Biochemist: A phenylalanine on a helix of the target, a DUF3310 domain-containing protein, sits among aromatic rings from both chains of an antibody Fv. Here are the sequences.

Target: MSNTVEHPSHYNIGKYEVIDVINDWRLNFQLGNAIKYIARAGRKDPSKTVEDLEKARFYIDYEINRLKGGGEK

Starting Fv: VH: EVKLVESGGGLVQPGGSLRLSCATSGFTFKYSFNAWVRQPPGKALEWLAFIVSNKKISTTDYSASVKGRFTISRDNSQSILYLQMNTLRAEDSATYYCARPNIKLNNFGYWGQGTLVTVSA VL: QVLMTQTPLSLPVSLGDQASISCRSSQSLLASDGNIYLEWYLQKPGQSPKLLIYKASNRASGVPDRFSGSGSGTDFTLKISRVEAEDLGVYYCFQRYESPFTFGGGTKLEIK

Modelled complex:
């Protein structure tokens, strides 16, 4: 958990910071990043909302690929 | 076979810039996860940055020690990983390694041989 | 940031001895997927790091069975049942649970 200069306002709009959710839920790297990008979509830079959602979907797809036995063959 | 080869190290003055390259081979990629790690002489390994990408999307993250000064990037068409290092300091002197995971096993099982960067006046 | 603390810093042994290296993390490395995101690396003099153990206890391909890893949350151990000369070098634990990823400070295994 990085909590020094890594508390941008777009992750702390609600009652919980996104890093606290990631750690409380024990999310792995891929799913933690997916939640991170969901949390920032429309908040960090509204003009990049679709881009952030695409990054969230990217990490979900990455984890699905890993679970199906995909690799770097 | 999986192979990673770093290049671009050398002697540079403080405040200068240097770009490291890591050529990768033996992969067929849908997803690429690449990292840079460094080791100052006689000291511990330090993770610096990652890039995770496919043909359209890339995401990056950096250690606090290099954020804002270093940029990781990747040319998907040539399978080359880069580390652009700006505003170099004496404490950036190290051997720089590229590394990547086996995505299925979720570990950093593949490393290059390293390239030496020396920052001194 | 997850802090990784290795002990000892230096571990002199005789050939054939058992060696034990400790690594502690500032938070649990166990994810809800059931995996423990803790790795062990050996760096021999003049060489790149080599993966020994992933997911706390799984040996990487080609790693002899005299190497074993254990641990479940924040306390991890690497054991070498019978040290051989080729085992000399610096051992690092590494967490890949949370970015920024972090290494331990290293443990130098040296033959007396």
């Amino acid at each position: 958990m990085s909590n020094t200069v890594e508390h941008p306002s777009h992750y702390n709009i609600g009652k919980y910071e996104v890093i606290d959710v990631i750690n409380d839920w024990r999310l792995n790297f891929q799913l933690g990043n997916a939640i991170k990008y969901i949390a920032r979509a429309g908040r960090k830079d509204p003009s990049k909302t679709v881009e952030d959602l695409e990054k969230a979907r990217f990490y979900i797809d990455y984890e699905i690929n890993r679970l199906k036995g995909g690799g770097e063959k | 076979e999986v192979k990673l080869v770093e290049s671009g190290g050398g002697l540079v003055q403080p405040g200068g810039s240097l770009r490291l390259s890591c050529a990768t081979s033996g992969f067929t990629f849908k997803y690429s996860f690449n990292a840079w790690v460094r080791q100052p002489p006689g000291k511990a390994l330090e993770w610096l940055a990652f890039i995770v990408s496919n043909k359209k999307i890339s995401t990056t993250d950096y250690s606090a020690s290099v954020k804002g000064r270093f940029t990781i990037s990747r040319d998907n068409s040539q399978s080359i990983l880069y580390l652009q290092m700006n505003t170099l300091r004496a404490e950036d002197s190290a051997t720089y390694y590229c590394a990547r995971p086996n995505i299925k096993l979720n570990n950093f099982g593949y490393w290059g041989q390293g390239t030496l960067v020396t920052v001194s006046a | 940031q997850v802090l990784m603390t290795q002990t000892p810093l230096s571990l002199p042994v005789s050939l054939g001895d058992q060696a034990s290296i400790s690594c502690r993390s500032s938070q649990s490395l166990l994810a809800s997927d059931g995996n423990i995101y803790l790795e062990w690396y050996l760096q021999k003099p003049g060489q790149s790091p080599k993966l020994l153990i992933y997911k706390a206890s799984n040996r990487a391909s080609g790693v002899p069975d005299r190497f074993s890893g254990s641990g479940s949350g924040t306390d991890f151990t690497l054991k070498i049942s019978r040290v051989e000369a080729e085992d000399l070098g610096v051992y690092y634990c590494f967490q890949r649970y949370e970015s920024p990823f972090t290494f331990g400070g290293g443990t130098k295994l040296e033959i007396k």

Structural biologist: That is target Phe29. Numbering is sequential along each chain, and I call antibody residues heavy or light. Every structure and binding effect here is computed rather than measured.

Biochemist: Does heavy Asn106 to Gln bind more tightly than the incumbent, our starting design?

Structural biologist: No, far less tightly, by prediction. The asparagine in CDR-H3 only grazes target Gln30, and the mutant cannot be placed reliably. So faint a contact doesn't explain the loss.

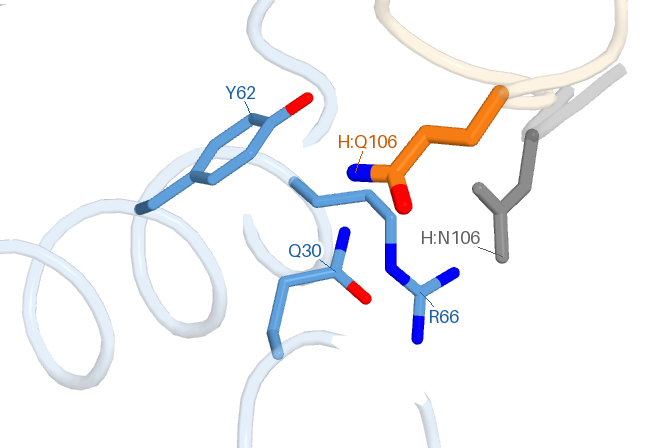
Heavy Asn106 to Gln, overlaid on the earlier pose near target Gln30, Tyr62 and Arg66, with the old side chain gray, the new orange and target residues blue. Each close-up shows one of several predicted models, with close polar atoms joined by dashes; the description keeps to bonds found in a majority of the models.

Biochemist: Is heavy Ile57 to Asn a stronger or weaker candidate?

Structural biologist: Much weaker, the prediction says. This CDR-H2 isoleucine rests against target Lys55 and Phe58, and the mutant has no dependable pose. A polar amide probably replaces that shaped, greasy surface poorly.

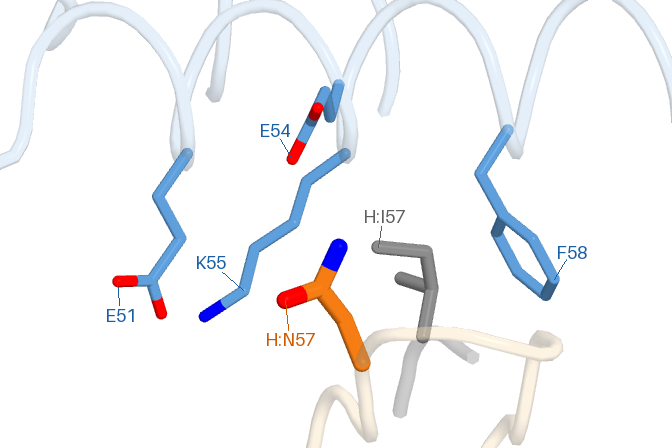
Heavy Ile57 to Asn, overlaid on the earlier pose near target Glu54, Lys55 and Phe58.

Biochemist: Which binds more tightly, heavy Ser53 to Ala or the incumbent?

Structural biologist: The incumbent is predicted to. The serine just brushes target Phe58, and the mutant's placement is uncertain. Perhaps a polar group supports CDR-H2 here, but the contacts don't say.

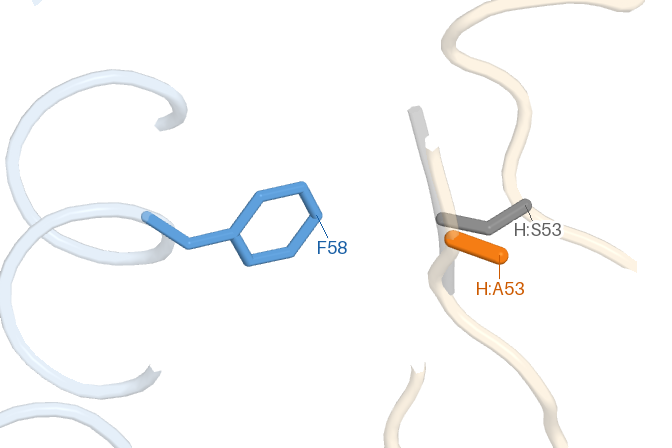
Heavy Ser53 to Ala, overlaid on the earlier pose near target Phe58.

Biochemist: What do heavy Phe33 to Tyr and light Phe101 to Tyr together do to affinity?

Structural biologist: The computed effect is strongly negative. Both original rings, from CDR-H1 and CDR-L3, lie against target Phe29, and no trustworthy pose emerges with tyrosines. Hydroxyls may suit this nonpolar cluster badly, though the pair can't apportion blame.

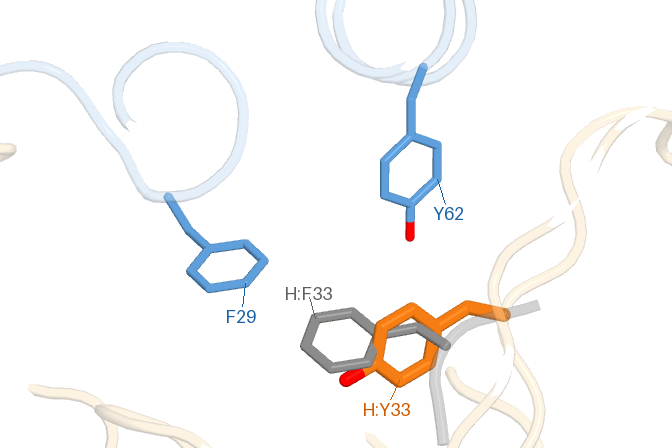
Heavy Phe33 to Tyr, from the double mutant, with target Phe29 and Tyr62.

Biochemist: Light Tyr97 to Leu with light Glu98 to Leu: better, worse or a tie?

Structural biologist: Better in predicted binding, and both CDR-L3 edits enter the incumbent. Light 97 trades contact with target Arg26 for Asn28. Light 98 gives up a hydrogen bond to target Asn23 and skims Ile19, Ile22 and Asn23. Leucine may suit those isoleucines better than a charge does, but neither edit is isolated.

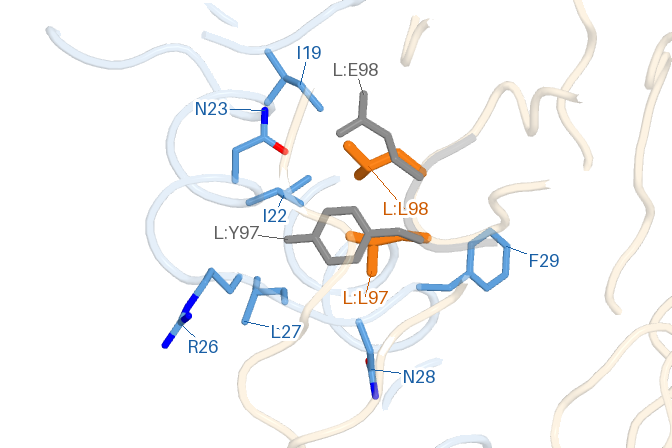
Light Tyr97 and Glu98 to Leu, with target Ile19, Ile22, Asn23, Arg26 and Asn28.

Biochemist: What would you expect from heavy Ile103 to Tyr?

Structural biologist: Expect roughly unchanged binding. In the incumbent, this CDR-H3 isoleucine makes only glancing contact with target Tyr62 and Arg66. Tyrosine lies against target Tyr62 and Gly70 through Glu72, hydrogen bonding to Asn65 and the Arg66 backbone. The added contacts bring no clear advantage, so isoleucine stays.

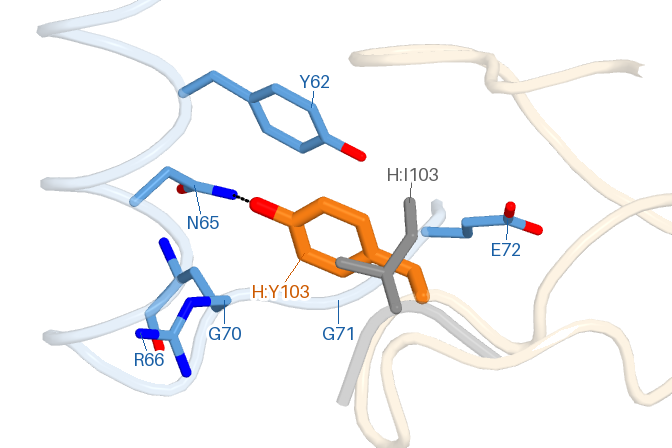
Heavy Ile103 to Tyr, with target Tyr62, Asn65, Arg66 and Gly70 through Glu72.

Biochemist: Does heavy Phe27 to Leu bind more tightly?

Structural biologist: No, about as tightly in the model. The CDR-H1 ring hardly reaches target Glu72, and leucine makes no lasting contact, so there seems little to lose. Phenylalanine stays.

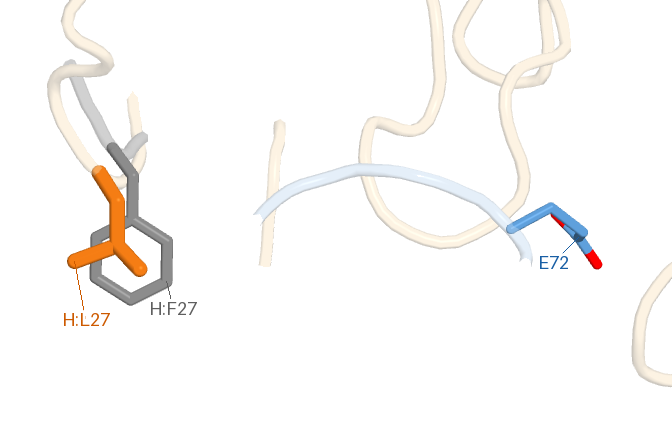
Heavy Phe27 to Leu, with target Glu72.

Biochemist: Is heavy Phe29 to Ser stronger or weaker?

Structural biologist: Stronger, by prediction, and it becomes the incumbent. The CDR-H1 ring leaned on target Gly71 and Glu72. Now heavy Ser29 and Thr28 form backbone hydrogen bonds with the backbone of target Lys73, which heavy Val2 and Phe27 also contact. Removing bulk may let the target's tail settle closer.

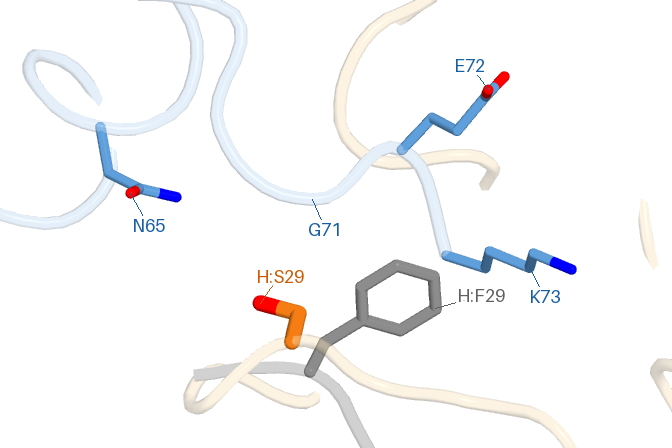
Heavy Phe29 to Ser, with target Gly71, Glu72 and Lys73.

Biochemist: Compare heavy Phe33 to Tyr plus heavy Ile57 to Leu with the incumbent.

Structural biologist: The incumbent's predicted binding is far tighter. Tyrosine still meets target Phe29, while leucine keeps target Phe58 but swaps Lys55 for Glu54. The hydroxyl, the altered branching or both could be responsible.

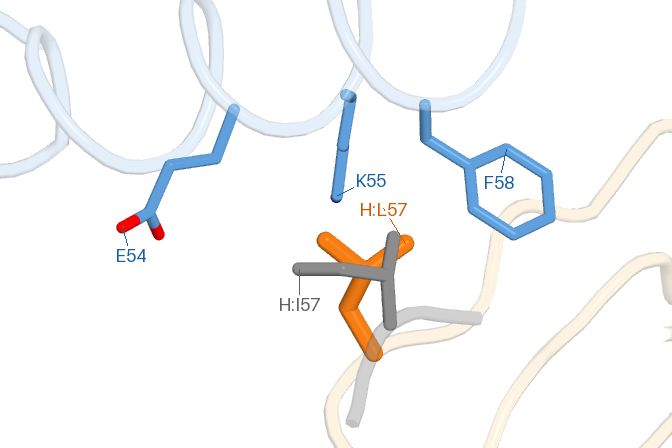
Heavy Ile57 to Leu, from the double mutant, with target Glu54, Lys55 and Phe58.

Biochemist: Is heavy Phe33 to Tyr alone positive, negative or null?

Structural biologist: Negative for modelled affinity. The ring stays against target Phe29, but light Leu97 loses target Asn28. I infer that the hydroxyl disturbs a snug fit. The drop is smaller than the previous pair's, suggesting heavy Leu57 also carried a cost there.

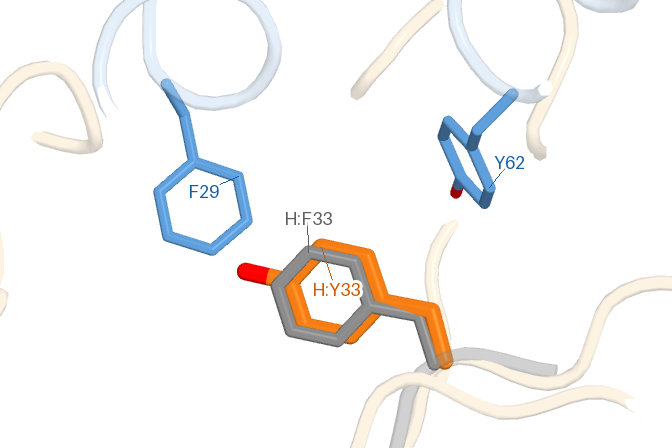
Heavy Phe33 to Tyr, with target Phe29 and Tyr62.

Biochemist: How would you tag heavy Pro101 to Val?

Structural biologist: Better in predicted binding, so valine is carried forward. Either residue only grazes target Tyr62, though heavy Ser29 gains contact with target Gly71. Replacing proline might relax the CDR-H3 backbone; the local contacts offer no explanation.

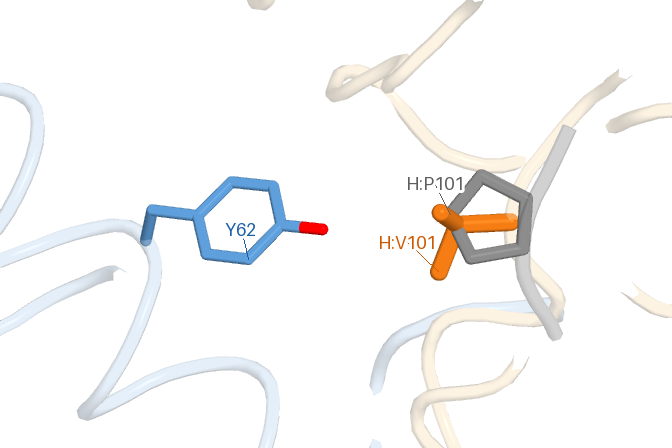
Heavy Pro101 to Val, with target Tyr62.

Biochemist: What should light Ser32 to Asp do?

Structural biologist: Expect much the same binding, so serine stays. This CDR-L1 position keeps its backbone hydrogen bond to target Arg26, while a side-chain bond to that arginine's backbone gives way to packing. No salt bridge appears, and heavy Ser29 loses target Gly71.

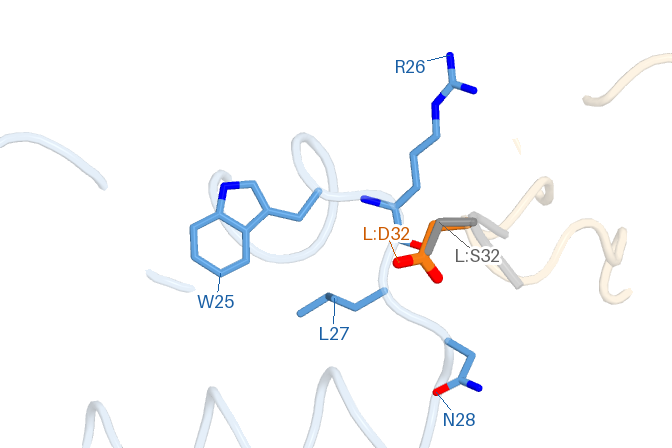
Light Ser32 to Asp, with target Trp25 through Asn28.

Biochemist: Does heavy Ser29 to Thr with light Ser32 to Trp tighten binding?

Structural biologist: No, it is predicted to match the incumbent, which stands. Threonine only skims target Gly70 through Glu72, where serine rested on Gly71. Tryptophan keeps the backbone bond to target Arg26, loses serine's other bond, and covers Arg26, Leu27 and Leu31. Other contacts form, including heavy Tyr31 with target Asp61, but light Asp33 loses its hydrogen bond to target Asn28. Gains and losses may cancel.

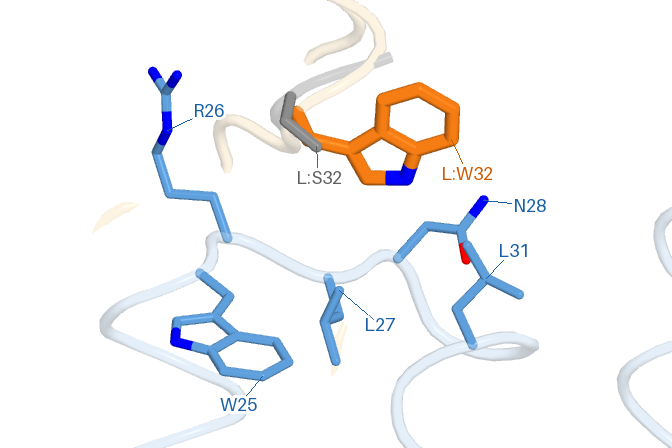
Light Ser32 to Trp, from the double mutant, with target Arg26, Leu27, Asn28 and Leu31.

Biochemist: Is light Ser28 to Tyr a stronger or weaker candidate?

Structural biologist: Neither; its computed binding seems equivalent. The CDR-L1 serine has no persistent target contact, whereas tyrosine reaches target Arg26. That contact may be too peripheral to matter, and the edit is dropped.

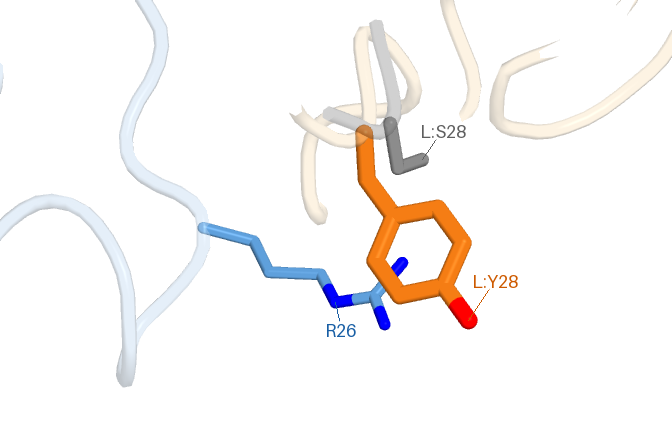
Light Ser28 to Tyr, with target Arg26.

Biochemist: Which binds more tightly, the incumbent or heavy Val52 to Ser with light Asp33 to Leu?

Structural biologist: The incumbent, by a wide predicted margin. The CDR-H2 valine nestles among target Phe58, Tyr59 and Tyr62, and serine loses Tyr62. In CDR-L1, leucine cannot keep aspartate's hydrogen bond to target Asn28, merely brushing it and Glu63. Heavy Tyr31 does gain target Asp61. Either edit could be costly, since each seems mismatched to its surroundings.

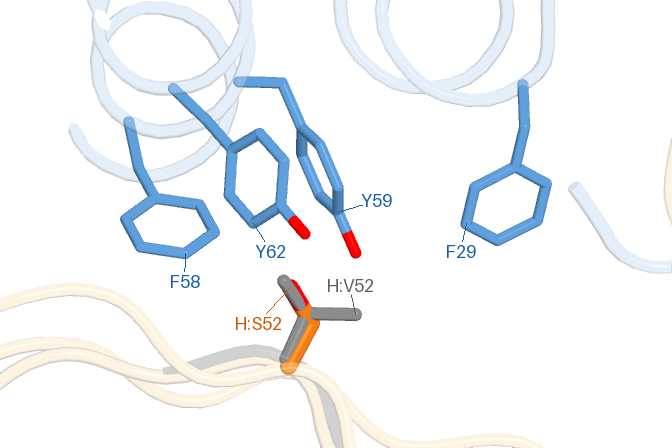
Heavy Val52 to Ser, from the double mutant, with target Phe58, Tyr59 and Tyr62.

Biochemist: What is the effect of light Phe101 to Tyr alone?

Structural biologist: Negative for predicted affinity. The ring still contacts target Phe29, while heavy Ser29 loses target Gly71. As at heavy 33, a hydroxyl seems unwelcome beside the target's ring, perhaps because it sheds water without finding a partner.

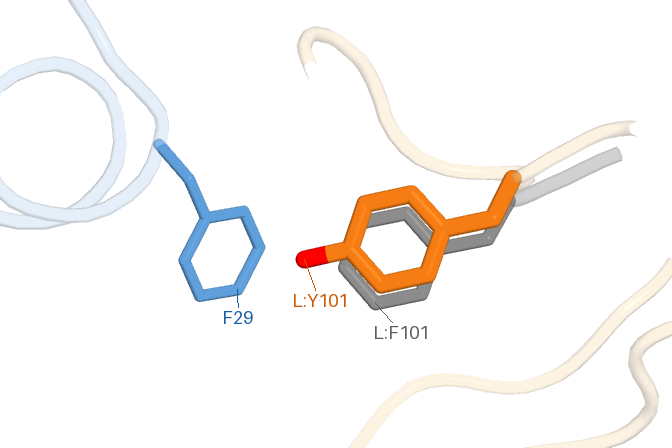
Light Phe101 to Tyr, with target Phe29.

Biochemist: Light Tyr37 to Gly: better, worse or a tie?

Structural biologist: A tie in modelled binding, so tyrosine stays. This CDR-L1 ring lies against target Asn28, and glycine keeps no stable contact. Apparently the ring contributes little, perhaps because other light residues also hold that asparagine.

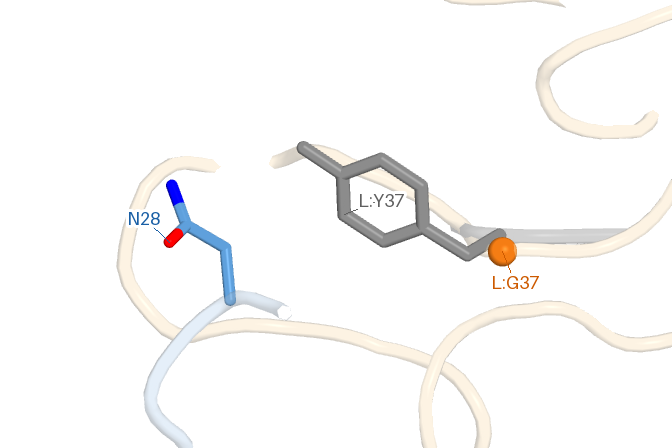
Light Tyr37 to Gly, with target Asn28.

Biochemist: What do you expect from heavy Ser53 to Asp?

Structural biologist: Expect about the same binding, leaving the incumbent in place. Both residues just brush target Phe58, and heavy Ser29 loses target Gly71. Aspartate's tolerance fits a preference for polarity here, although alanine was assessed in an earlier background.

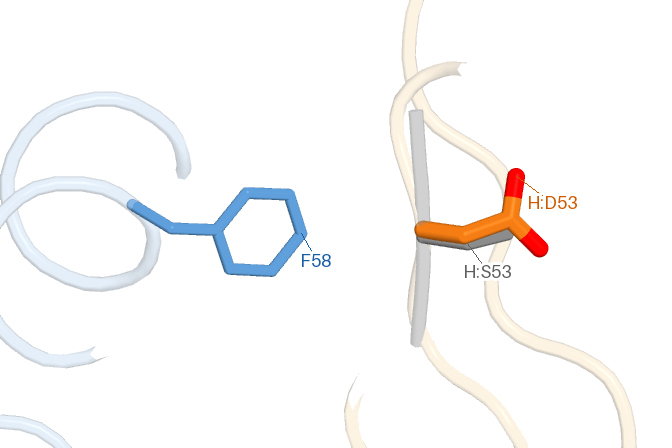
Heavy Ser53 to Asp, with target Phe58.

Biochemist: Which design is best overall?

Structural biologist: The one carrying light Tyr97 to Leu, light Glu98 to Leu, heavy Phe29 to Ser and heavy Pro101 to Val. Its interface is confidently modelled, and its predicted binding is far better than the start's.

Final Fv: VH: EVKLVESGGGLVQPGGSLRLSCATSGFTSKYSFNAWVRQPPGKALEWLAFIVSNKKISTTDYSASVKGRFTISRDNSQSILYLQMNTLRAEDSATYYCARVNIKLNNFGYWGQGTLVTVSA VL: QVLMTQTPLSLPVSLGDQASISCRSSQSLLASDGNIYLEWYLQKPGQSPKLLIYKASNRASGVPDRFSGSGSGTDFTLKISRVEAEDLGVYYCFQRLLSPFTFGGGTKLEIK

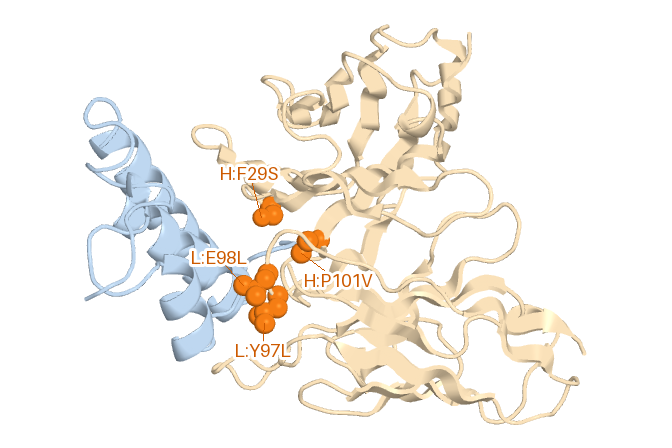
The whole final complex, with the target pale blue, the binder pale orange and side chains that differ from the start as orange spheres.

Biochemist: So what does this target want from a binder?

Structural biologist: The predictions favor plain aromatic rings around target Phe29, supplied by heavy Phe33, heavy Phe50 and light Phe101. Along the helix bearing target Phe58, Tyr59 and Tyr62, they favor keeping the branched, nonpolar heavy Val52 and Ile57. Heavy Tyr31 and Thr59 also line that helix, the latter hydrogen bonding to target Tyr59, though neither was varied.

At the target's Arg26 to Asn28 loop, light 32 holds its backbone bond with quite different side chains, and light Asp33 offers a polar partner. The predictions also favor the leucine pair at light 97 and 98, a small residue at heavy 29, valine at heavy 101, asparagine at heavy 106 and probably a polar residue at heavy 53.

They argue against tyrosine at heavy 33 or light 101, asparagine at heavy 57, and combining heavy Ser52 with light Leu33. Larger rings at heavy 103 or light 28 add contact without a predicted gain in binding.